# Interface variants of a minibinder against a cobalamin biosynthesis protein

The binder covered a largely helical surface of the bifunctional adenosylcobalamin biosynthesis protein from Pseudomonadota, where nonpolar patches lay among charged side chains and flanking loops. This 85-residue minibinder met the surface mainly through its second helix, with its third helix alongside.

Target sequence: MLHLITGGARSGKSSHAEQLARAHAGPIHYLATAAVGDAEMAHRVVMHQARRPVHWRVIECGAGLPAALEDAARPDGLVLVDCLTLWLVHFLEQPAAFMAARQTLLDTLAGVPGDVLLVSNEIGCGVVPLGEDNRWFVDELGRLNQDIGALADRVTLLVAGQPLAIKAGRT

Starting binder sequence: SFEFIFRALMQPPDDEDVLIGIRILRRQIRKVLEKHPGFGDADIDQALSEFVQFLADNPDIDSAEKFERLFYEKVDEFVKRKRAQ

A model of the two together, with the target as the first chain:
């Protein structure tokens, strides 16, 4: 079952996805898409720390999300991807490579077994500034969310910590 | 725009904004370095790491205008240093 969870900055989207993952009975894989070097630099500038349950299998996949998904997905398992926004960021300097990467991700999501939760950002909800310099990123995140929303069994929007079923899905 | 990068790195609302800001900052470094022959991705990553360390050492940068001026100053110093090697 494929579930897209979206929302703005500080909407509770990641916390909601983690809550859903914790309710799963099978093995859980957490795929972190942020670049490892970027995370180290972020810690130097901002003393803010986000922590995940240590009992989950964590894979720091960066831009390699489709391959990591294929490797981690299990018929009885759950994969939590955190997040599509930070995956897309890898292509800011190589935008020509994104079209193929997007199609590979969509093909992978259609074929993997088990449950997959995808966290993303809702466009215009305060994560990335709107403007000409960021137009490619905003447009491609919007397109990615639409493509995944069409494929997904469920789509949930987080607003002020409250989940709203946009696509209720079928089991 | 340096207004978003300044806010994301010096006045961050959350971890996600910082990570996006770092990638946008890297793109700005590439725009400067690509004007000079002989610079590759390793140089861009080194310049990024050095500038981020500079920001960590100078938390009192208090405007996007000052941030932008210091950005170009530090990246130009990086280019000059690499040329001298």
């Amino acid at each position: 079952m494929l579930h897209l969870i979206t929302g703005g900055a500080r909407s509770g989207k990641s916390s909601h996805a983690e809550q859903l993952a914790r309710a799963h009975a099978g093995p859980i894989h957490y795929l972190a898409t942020a670049a490892v070097g970027d995370a180290e630099m972020a810690h130097r500038v901002v003393m803010h720390q986000a922590r995940r349950p240590v009992h989950w299998r964590v894979i720091e996949c960066g831009a390699g999300l489709p391959a990591a998904l294929e490797d981690a997905a299990r018929p009885d398992g759950l994969v939590l991807v955190d997040c599509l926004t930070l995956w897309l960021v890898h292509f800011l300097e190589q935008p020509a490579a994104f079209m193929a990467a997007r199609q590979t991700l969509l093909d992978t999501l259609a074929g993997v077994p088990g449950d997959v939760l995808l966290v993303s950002n809702e466009i215009g909800c305060g994560v990335v500034p709107l403007g000409e310099d960021n137009r490619w990123f905003v447009d491609e995140l919007g397109r990615l969310n639409q493509d995944i929303g069409a494929l997904a069994d469920r789509v949930t929007l987080l607003v002020a910590g409250q989940p709203l079923a946009i696509k209720a899905g079928r089991t | 725009s340096f207004e978003f990068i300044f806010r994301a790195l010096m006045q961050p609302p959350d971890d996600e904004d910082v990570l996006i800001g770092i990638r946008i900052l890297r793109r700005q470094i590439r725009k400067v370095l690509e004007k000079h022959p002989g610079f590759g991705d390793a140089d861009i990553d080194q310049a990024l790491s050095e500038f981020v360390q500079f920001l960590a050492d100078n938390p009192d940068i208090d405007s996007a205008e000052k941030f932008e001026r210091l950005f170009y100053e530090k990246v130009d110093e990086f280019v000059k240093r690499k040329r001298a090697q």

All structures and binding outcomes described here were computed predictions, and none was measured in the laboratory. Each variant was made from, and compared with, the incumbent, meaning the best design up to that point.

## Helix 2 and its flanking contacts

The first variant combined V18Y and L48M. Binder V18, in helix 2, had rested against target A42 and V46, and L48, in helix 3, against target M41. After these edits, the binder was predicted to hold the target more loosely than the starting design, which remained the incumbent. The variant could not be placed reliably on the target, so no contacts were available to explain the loss.

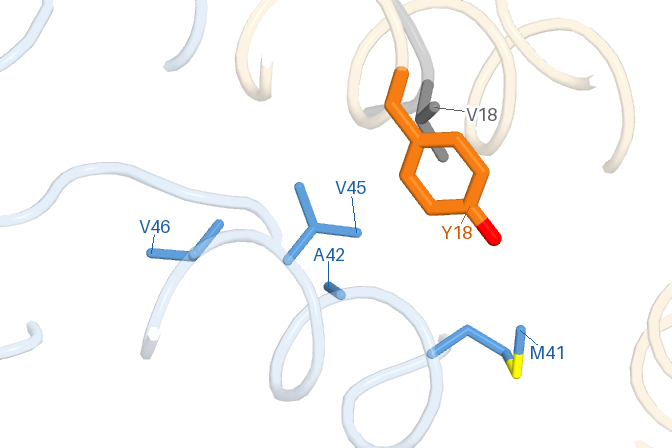
V18Y is shown beside target M41, A42, V45 and V46, with the old side chain in gray, the new one in orange and target residues in blue. Each close-up shows one of several predicted models, with close polar atoms joined by dashes; the text goes by what most predictions agree on, which may be fewer bonds.

P12K replaced a loop proline that touched target V46, and R26I a helix 2 arginine that formed a salt bridge with target E93. In silico, the pair lowered the expected affinity and was not kept. The binding geometry was uncertain, but isoleucine cannot pair with a carboxylate, and removing proline may also have loosened the loop.

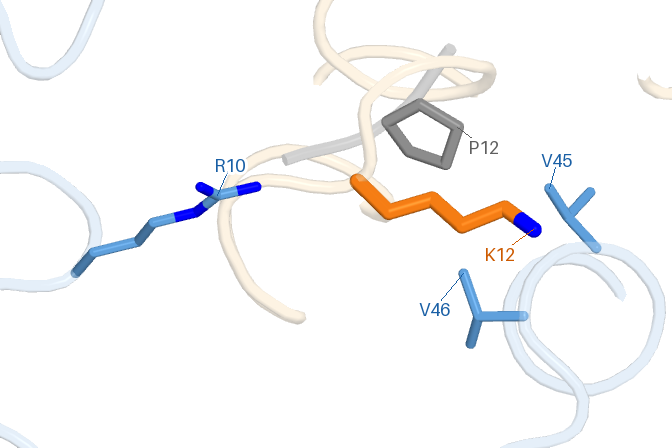
P12K is shown with target R10, V45 and V46.

D15F and R27L altered opposite ends of helix 2. D15 had only grazed target Q49, while R27 lay against target E93 and hydrogen-bonded to N134 and the backbone of D133. Against the incumbent, predicted binding was better, and both edits were carried forward. F15 settled against target A39, A42, H43 and Q49, whereas L27 retained only the E93 contact. Surface buried by the ring may have outweighed the lost hydrogen bonds, although neither edit was tested alone.

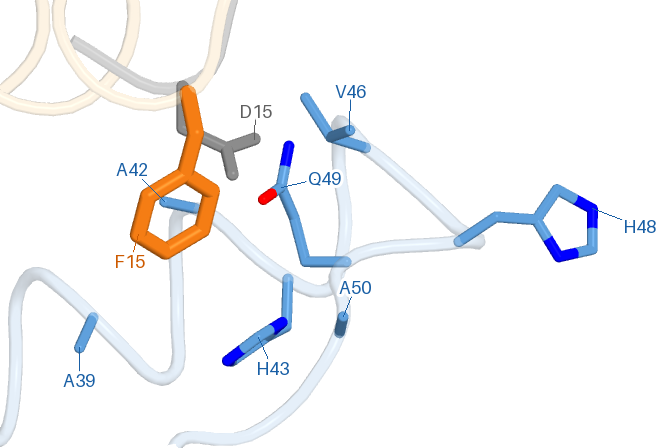
D15F is shown among target residues including A39, A42, H43 and Q49.

S1E changed the binder's first residue, which made a backbone hydrogen bond to target D133, and R23Y removed an arginine that paired with target D38 and lay against V89. Given these edits, the binder was expected to bind worse, and the incumbent stood. No dependable pose emerged. Loss of the salt bridge was a plausible cause, as was a new negative charge near target D133.

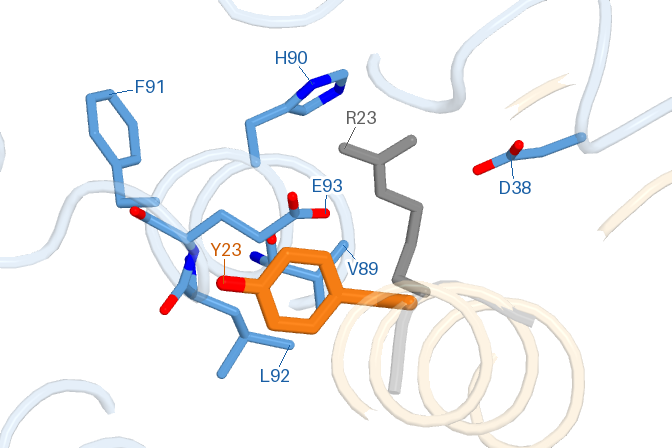
R23Y is overlaid on the earlier design's pose, near target D38, V89 and E93.

L19M was paired with Q53E. L19 had sat against target D38 and L86, and Q53, in helix 3, only just reached target R44. The modelled complex was less tightly bound than the incumbent's, so both edits were dropped. Its arrangement was too uncertain to show whether the more flexible methionine or the added charge was responsible.

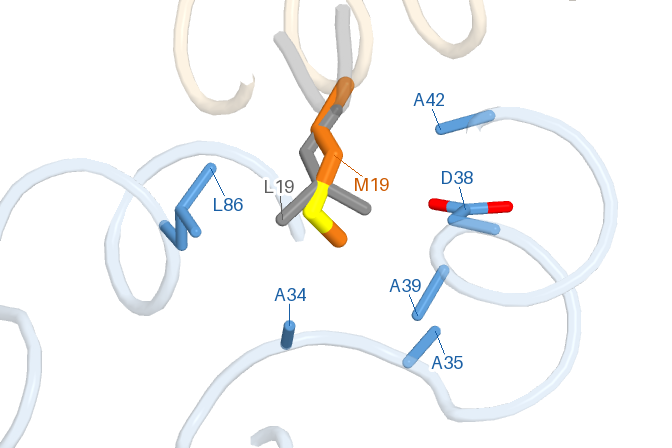
L19M is shown with target residues including D38, A42 and L86.

D17E lengthened an acidic side chain that made marginal contact with target A9, G126 and V127. After this edit, the binder was predicted to hold on about as tightly as the incumbent, which was retained. E17 rested on target V127, but binder F4 lost that same partner, F15 lost target Q49 and E16 lost target L86. The gain and the losses may have cancelled.

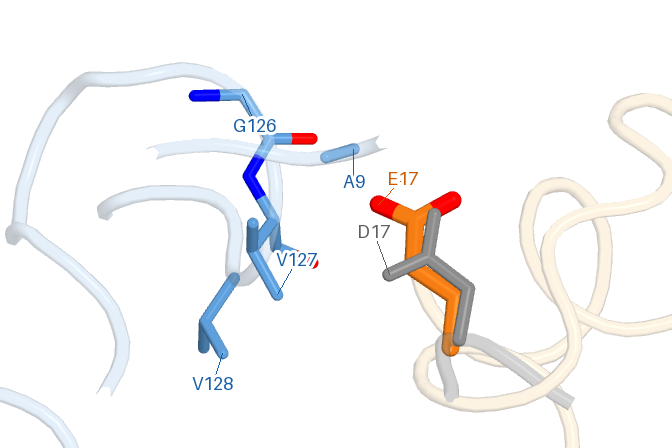
D17E is shown with target A9, G126, V127 and V128.

L27P replaced the helix 2 leucine that leaned on target E93. In silico, the edit sharply lowered the expected affinity and was rejected. The variant had no trustworthy pose. Proline lacks the backbone amide hydrogen that a helix uses for hydrogen bonding, so it probably distorted the segment carrying most of the interface.

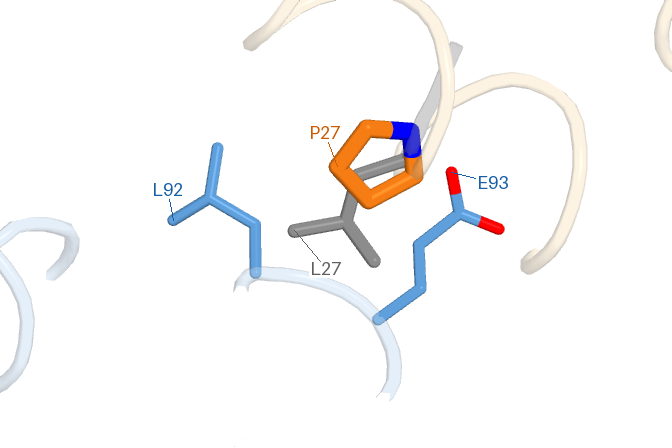
L27P is overlaid on the earlier design's pose, beside target L92 and E93.

D17E, at the lightly engaged position near target V127, was next combined with A56L, which enlarged a helix 3 alanine resting on target R44. Predicted binding came out worse than the incumbent's, and neither edit was kept. No reliable pose was obtained. Because D17E alone had been neutral, A56L was the likelier cause, perhaps through crowding of the facing target helix.

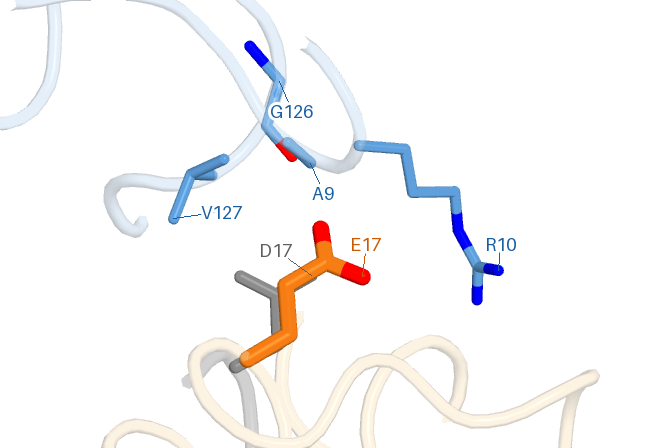
D17E is shown with target A9, R10, G126 and V127.

## The middle of helix 2 and the helix 3 edge

I24F placed an aromatic ring where isoleucine had scarcely reached target L92 and N134. Given this single edit, the binder was expected to bind far better, and the variant became the incumbent. F24 packed against target L92, V128 and F137, although binder F4 lost contact with target V127. The larger side chain probably filled a hydrophobic recess that isoleucine had left open.

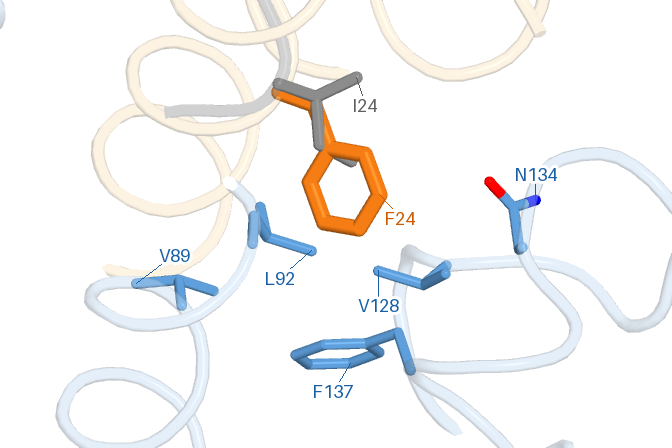
I24F is shown with target V89, L92, V128, N134 and F137.

I44L and S49M both lay in helix 3, where I44 had brushed target E93 and S49 had hydrogen-bonded to target R44. The complex was predicted to be about as tight as the incumbent's, and the edits were not adopted. L44 remained peripheral, and M49 only skimmed target M41 and R44. Binder Q53 gained a hydrogen bond to target R44, possibly compensating for the serine.

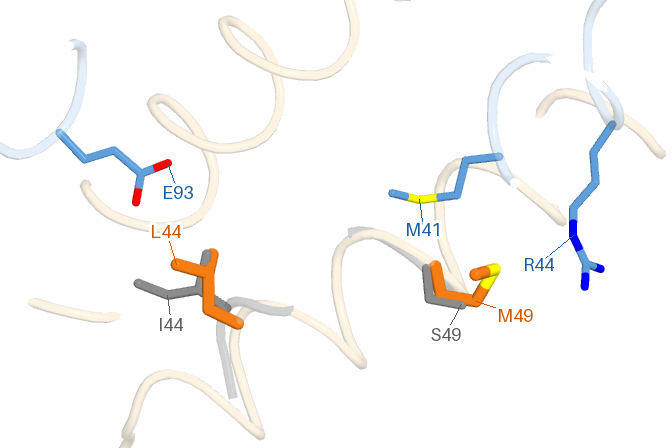
S49M and I44L are shown with target M41, R44 and E93.

## The start of helix 2 and neighbouring sites

S1L and E16L replaced two polar residues with leucine. S1 had touched target D133, while E16 formed a salt bridge with target K13 and a hydrogen bond with N121. After these edits, the predicted hold was far looser, and the incumbent stayed. L1 still touched target D133, L16 lay against target L86, and binder P12 and P13 gained contacts with target V46 and R10, respectively. The added packing apparently could not replace the glutamate's polar interactions, though E16L was not tested separately.

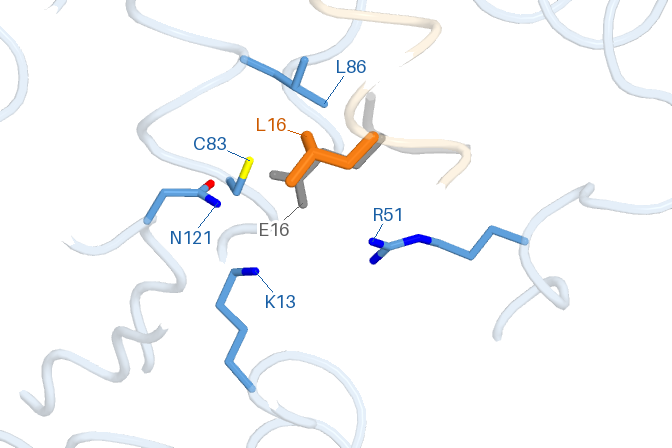
E16L is shown with target K13, R51, C83, L86 and N121.

D17M and V18W changed adjacent residues, of which D17 now rested on target V127 and V18 on target A42 and V46. In silico, the pair raised the expected affinity and was carried forward. M17 reached target I123, and W18 lay against target A42 and M47. Binder P13, F15 and I20 gained target A9, M47 and F137, respectively, while F15 left target A39 and H43 and I22 left target A42. Greater nonpolar burial probably helped, but the share due to each edit was unresolved.

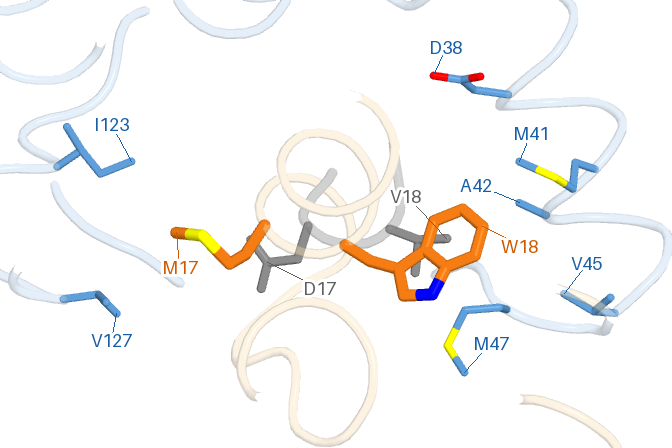
V18W and D17M are shown with target residues including A42, M47, I123 and V127.

F15D restored aspartate where the ring had contacted target A42, M47, H48 and Q49, and L27Y enlarged the residue beside target E93. Relative to the incumbent, computed binding was worse, and the variant was set aside. D15 made no lasting target contact, whereas Y27 still touched E93. Binder V52 and A56 also lost target V45. Removal of the ring's packing seemed a likely cause, though the tyrosine may have contributed.

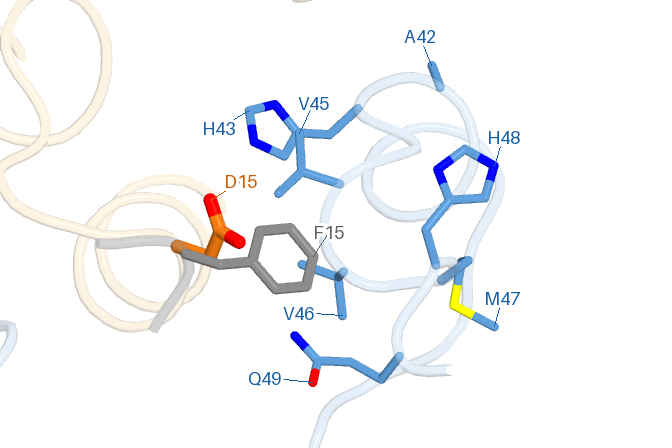
F15D is shown with target residues including A42, M47, H48 and Q49.

L9M altered a helix 1 residue with no consistent target contact, and L19R put a charge where leucine had met target D38 and L86. With these edits, the binder was expected to bind worse, so the incumbent was unchanged. M9 stayed out of the interface. R19 touched target A34 and L86 without forming a salt bridge to D38, and binder I22 lost its contact with D38. The site may have suited a compact nonpolar side chain better, although an effect of L9M on the fold could not be excluded.

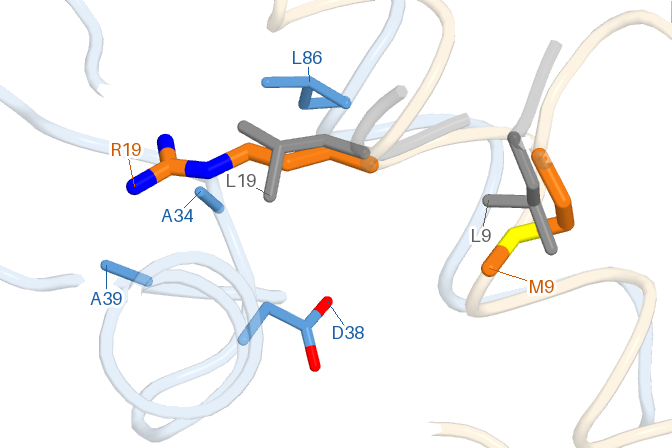
L19R and L9M are shown with target A34, D38, A39 and L86.

## Helix 3 and the two ends of helix 2

V52L enlarged a helix 3 valine seated against target M41 and V45. The resulting complex was predicted to be less tight than the incumbent's, and the edit was discarded. L52 made only glancing contact with target M41, while binder W18, L48 and A56 lost target M47, M41 and V45, respectively. The longer side chain probably disturbed a close fit between the helices.

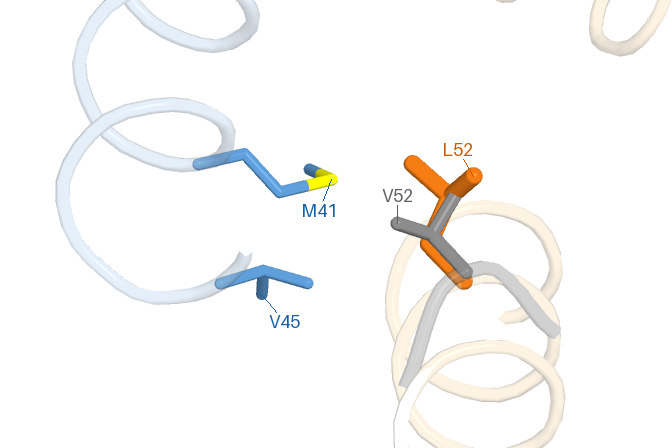
V52L is shown with target M41 and V45.

D14G was combined with L27Y. The loop residue D14 had touched target A9 and hydrogen-bonded to the backbone of target R10, and L27 had rested on target E93. Compared with the incumbent, predicted binding was worse, and neither edit was retained. G14 hardly reached R10, Y27 kept the E93 contact, and binder I22 lost target M41. Glycine may have freed the loop from its anchor, but both variants containing L27Y fared worse, so the tyrosine could also have been responsible.

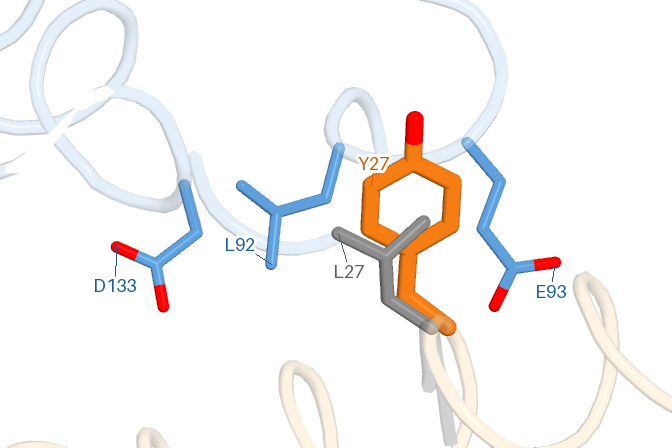
L27Y is shown with target L92, E93 and D133.

R26K shortened a side chain that formed a salt bridge with target E93, and L48R replaced a leucine lying on target M41. In silico, the edits greatly reduced the expected affinity and were dropped. K26 had no stable target contact, while R48 kept M41 and paired with target D38. Binder F15 moved from target A42, M47 and Q49 to R44 and V45. Exchanging one salt bridge for another may have shifted the binder away from its favored position.

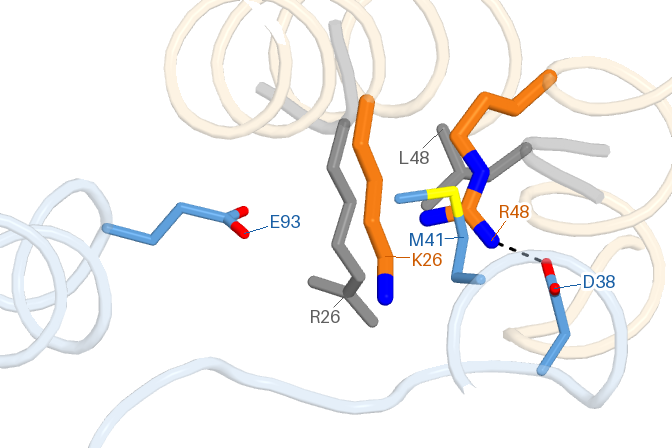
L48R and R26K are shown with target D38, M41 and E93.

M17E put an acid in place of the methionine that packed against target I123. After this edit, the binder was predicted to hold the target more loosely, and methionine was kept. E17 only grazed target V127. Binder W18 exchanged target M47 for M41 and V46, F15 also lost M47, and D14 lost target A9. This single edit suggested that the hydrophobic surroundings of position 17 suited methionine better than a carboxylate.

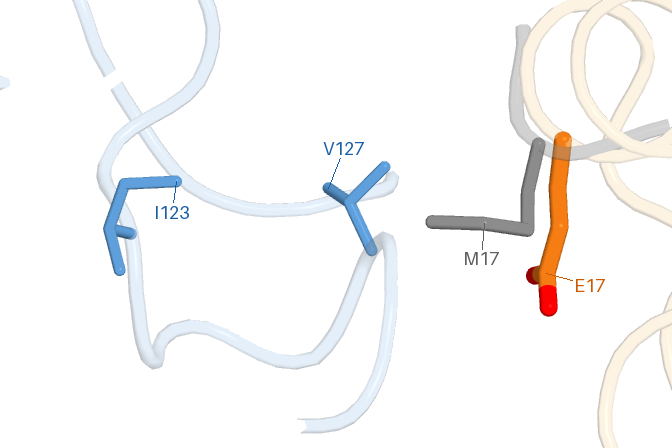
M17E is shown with target I123 and V127.

## The interface as a whole

The best design overall carried D15F, D17M, V18W, I24F and R27L. It was predicted to bind far better than the starting design, and its interface was modelled with confidence.

Final binder sequence: SFEFIFRALMQPPDFEMWLIGIRFLRLQIRKVLEKHPGFGDADIDQALSEFVQFLADNPDIDSAEKFERLFYEKVDEFVKRKRAQ

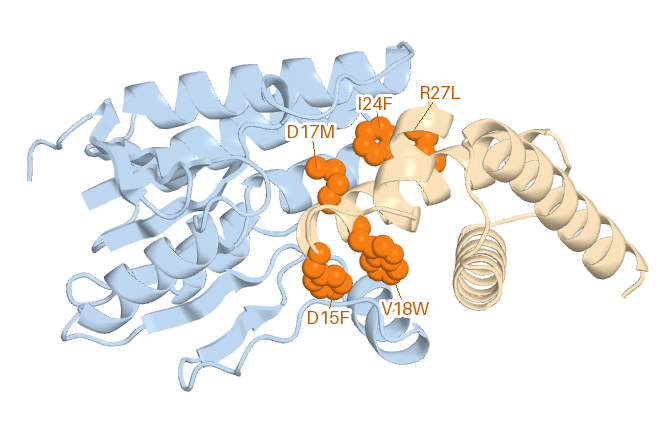
The whole final complex is shown with the target in pale blue, the binder in pale orange and side chains that differ from the start as orange spheres.

The predictions favored large nonpolar side chains along helix 2. The clearest case was F24, which in the final complex met target L92, N134 and F137. Methionine at 17, against target I123, was also supported by a single edit. The aromatic F15 and W18, covering target A42 and M47, and L27, beside target E93, were favored only as members of pairs. Binder L19, I20 and I22 completed the packing between these sites.

The favored designs also kept polar partners for the target's charged groups: E16 with target K13, R23 with target D38, and R26 and R30 with target E93. Binder D14 held the preceding loop against the backbone of target R10. Variants that replaced D14, E16, R23 or R26 all lost predicted affinity, although each carried a second edit. On helix 3, the predictions favored leaving the modestly sized L48, V52 and A56 against the patch formed by target M41 and V45.

The predictions argued against proline within helix 2, an acid in place of M17 and extra bulk at position 52. With less certainty, they also disfavored enlarging A56, introducing charge at binder positions 15, 19 or 48, and trading an established salt bridge for nonpolar contact.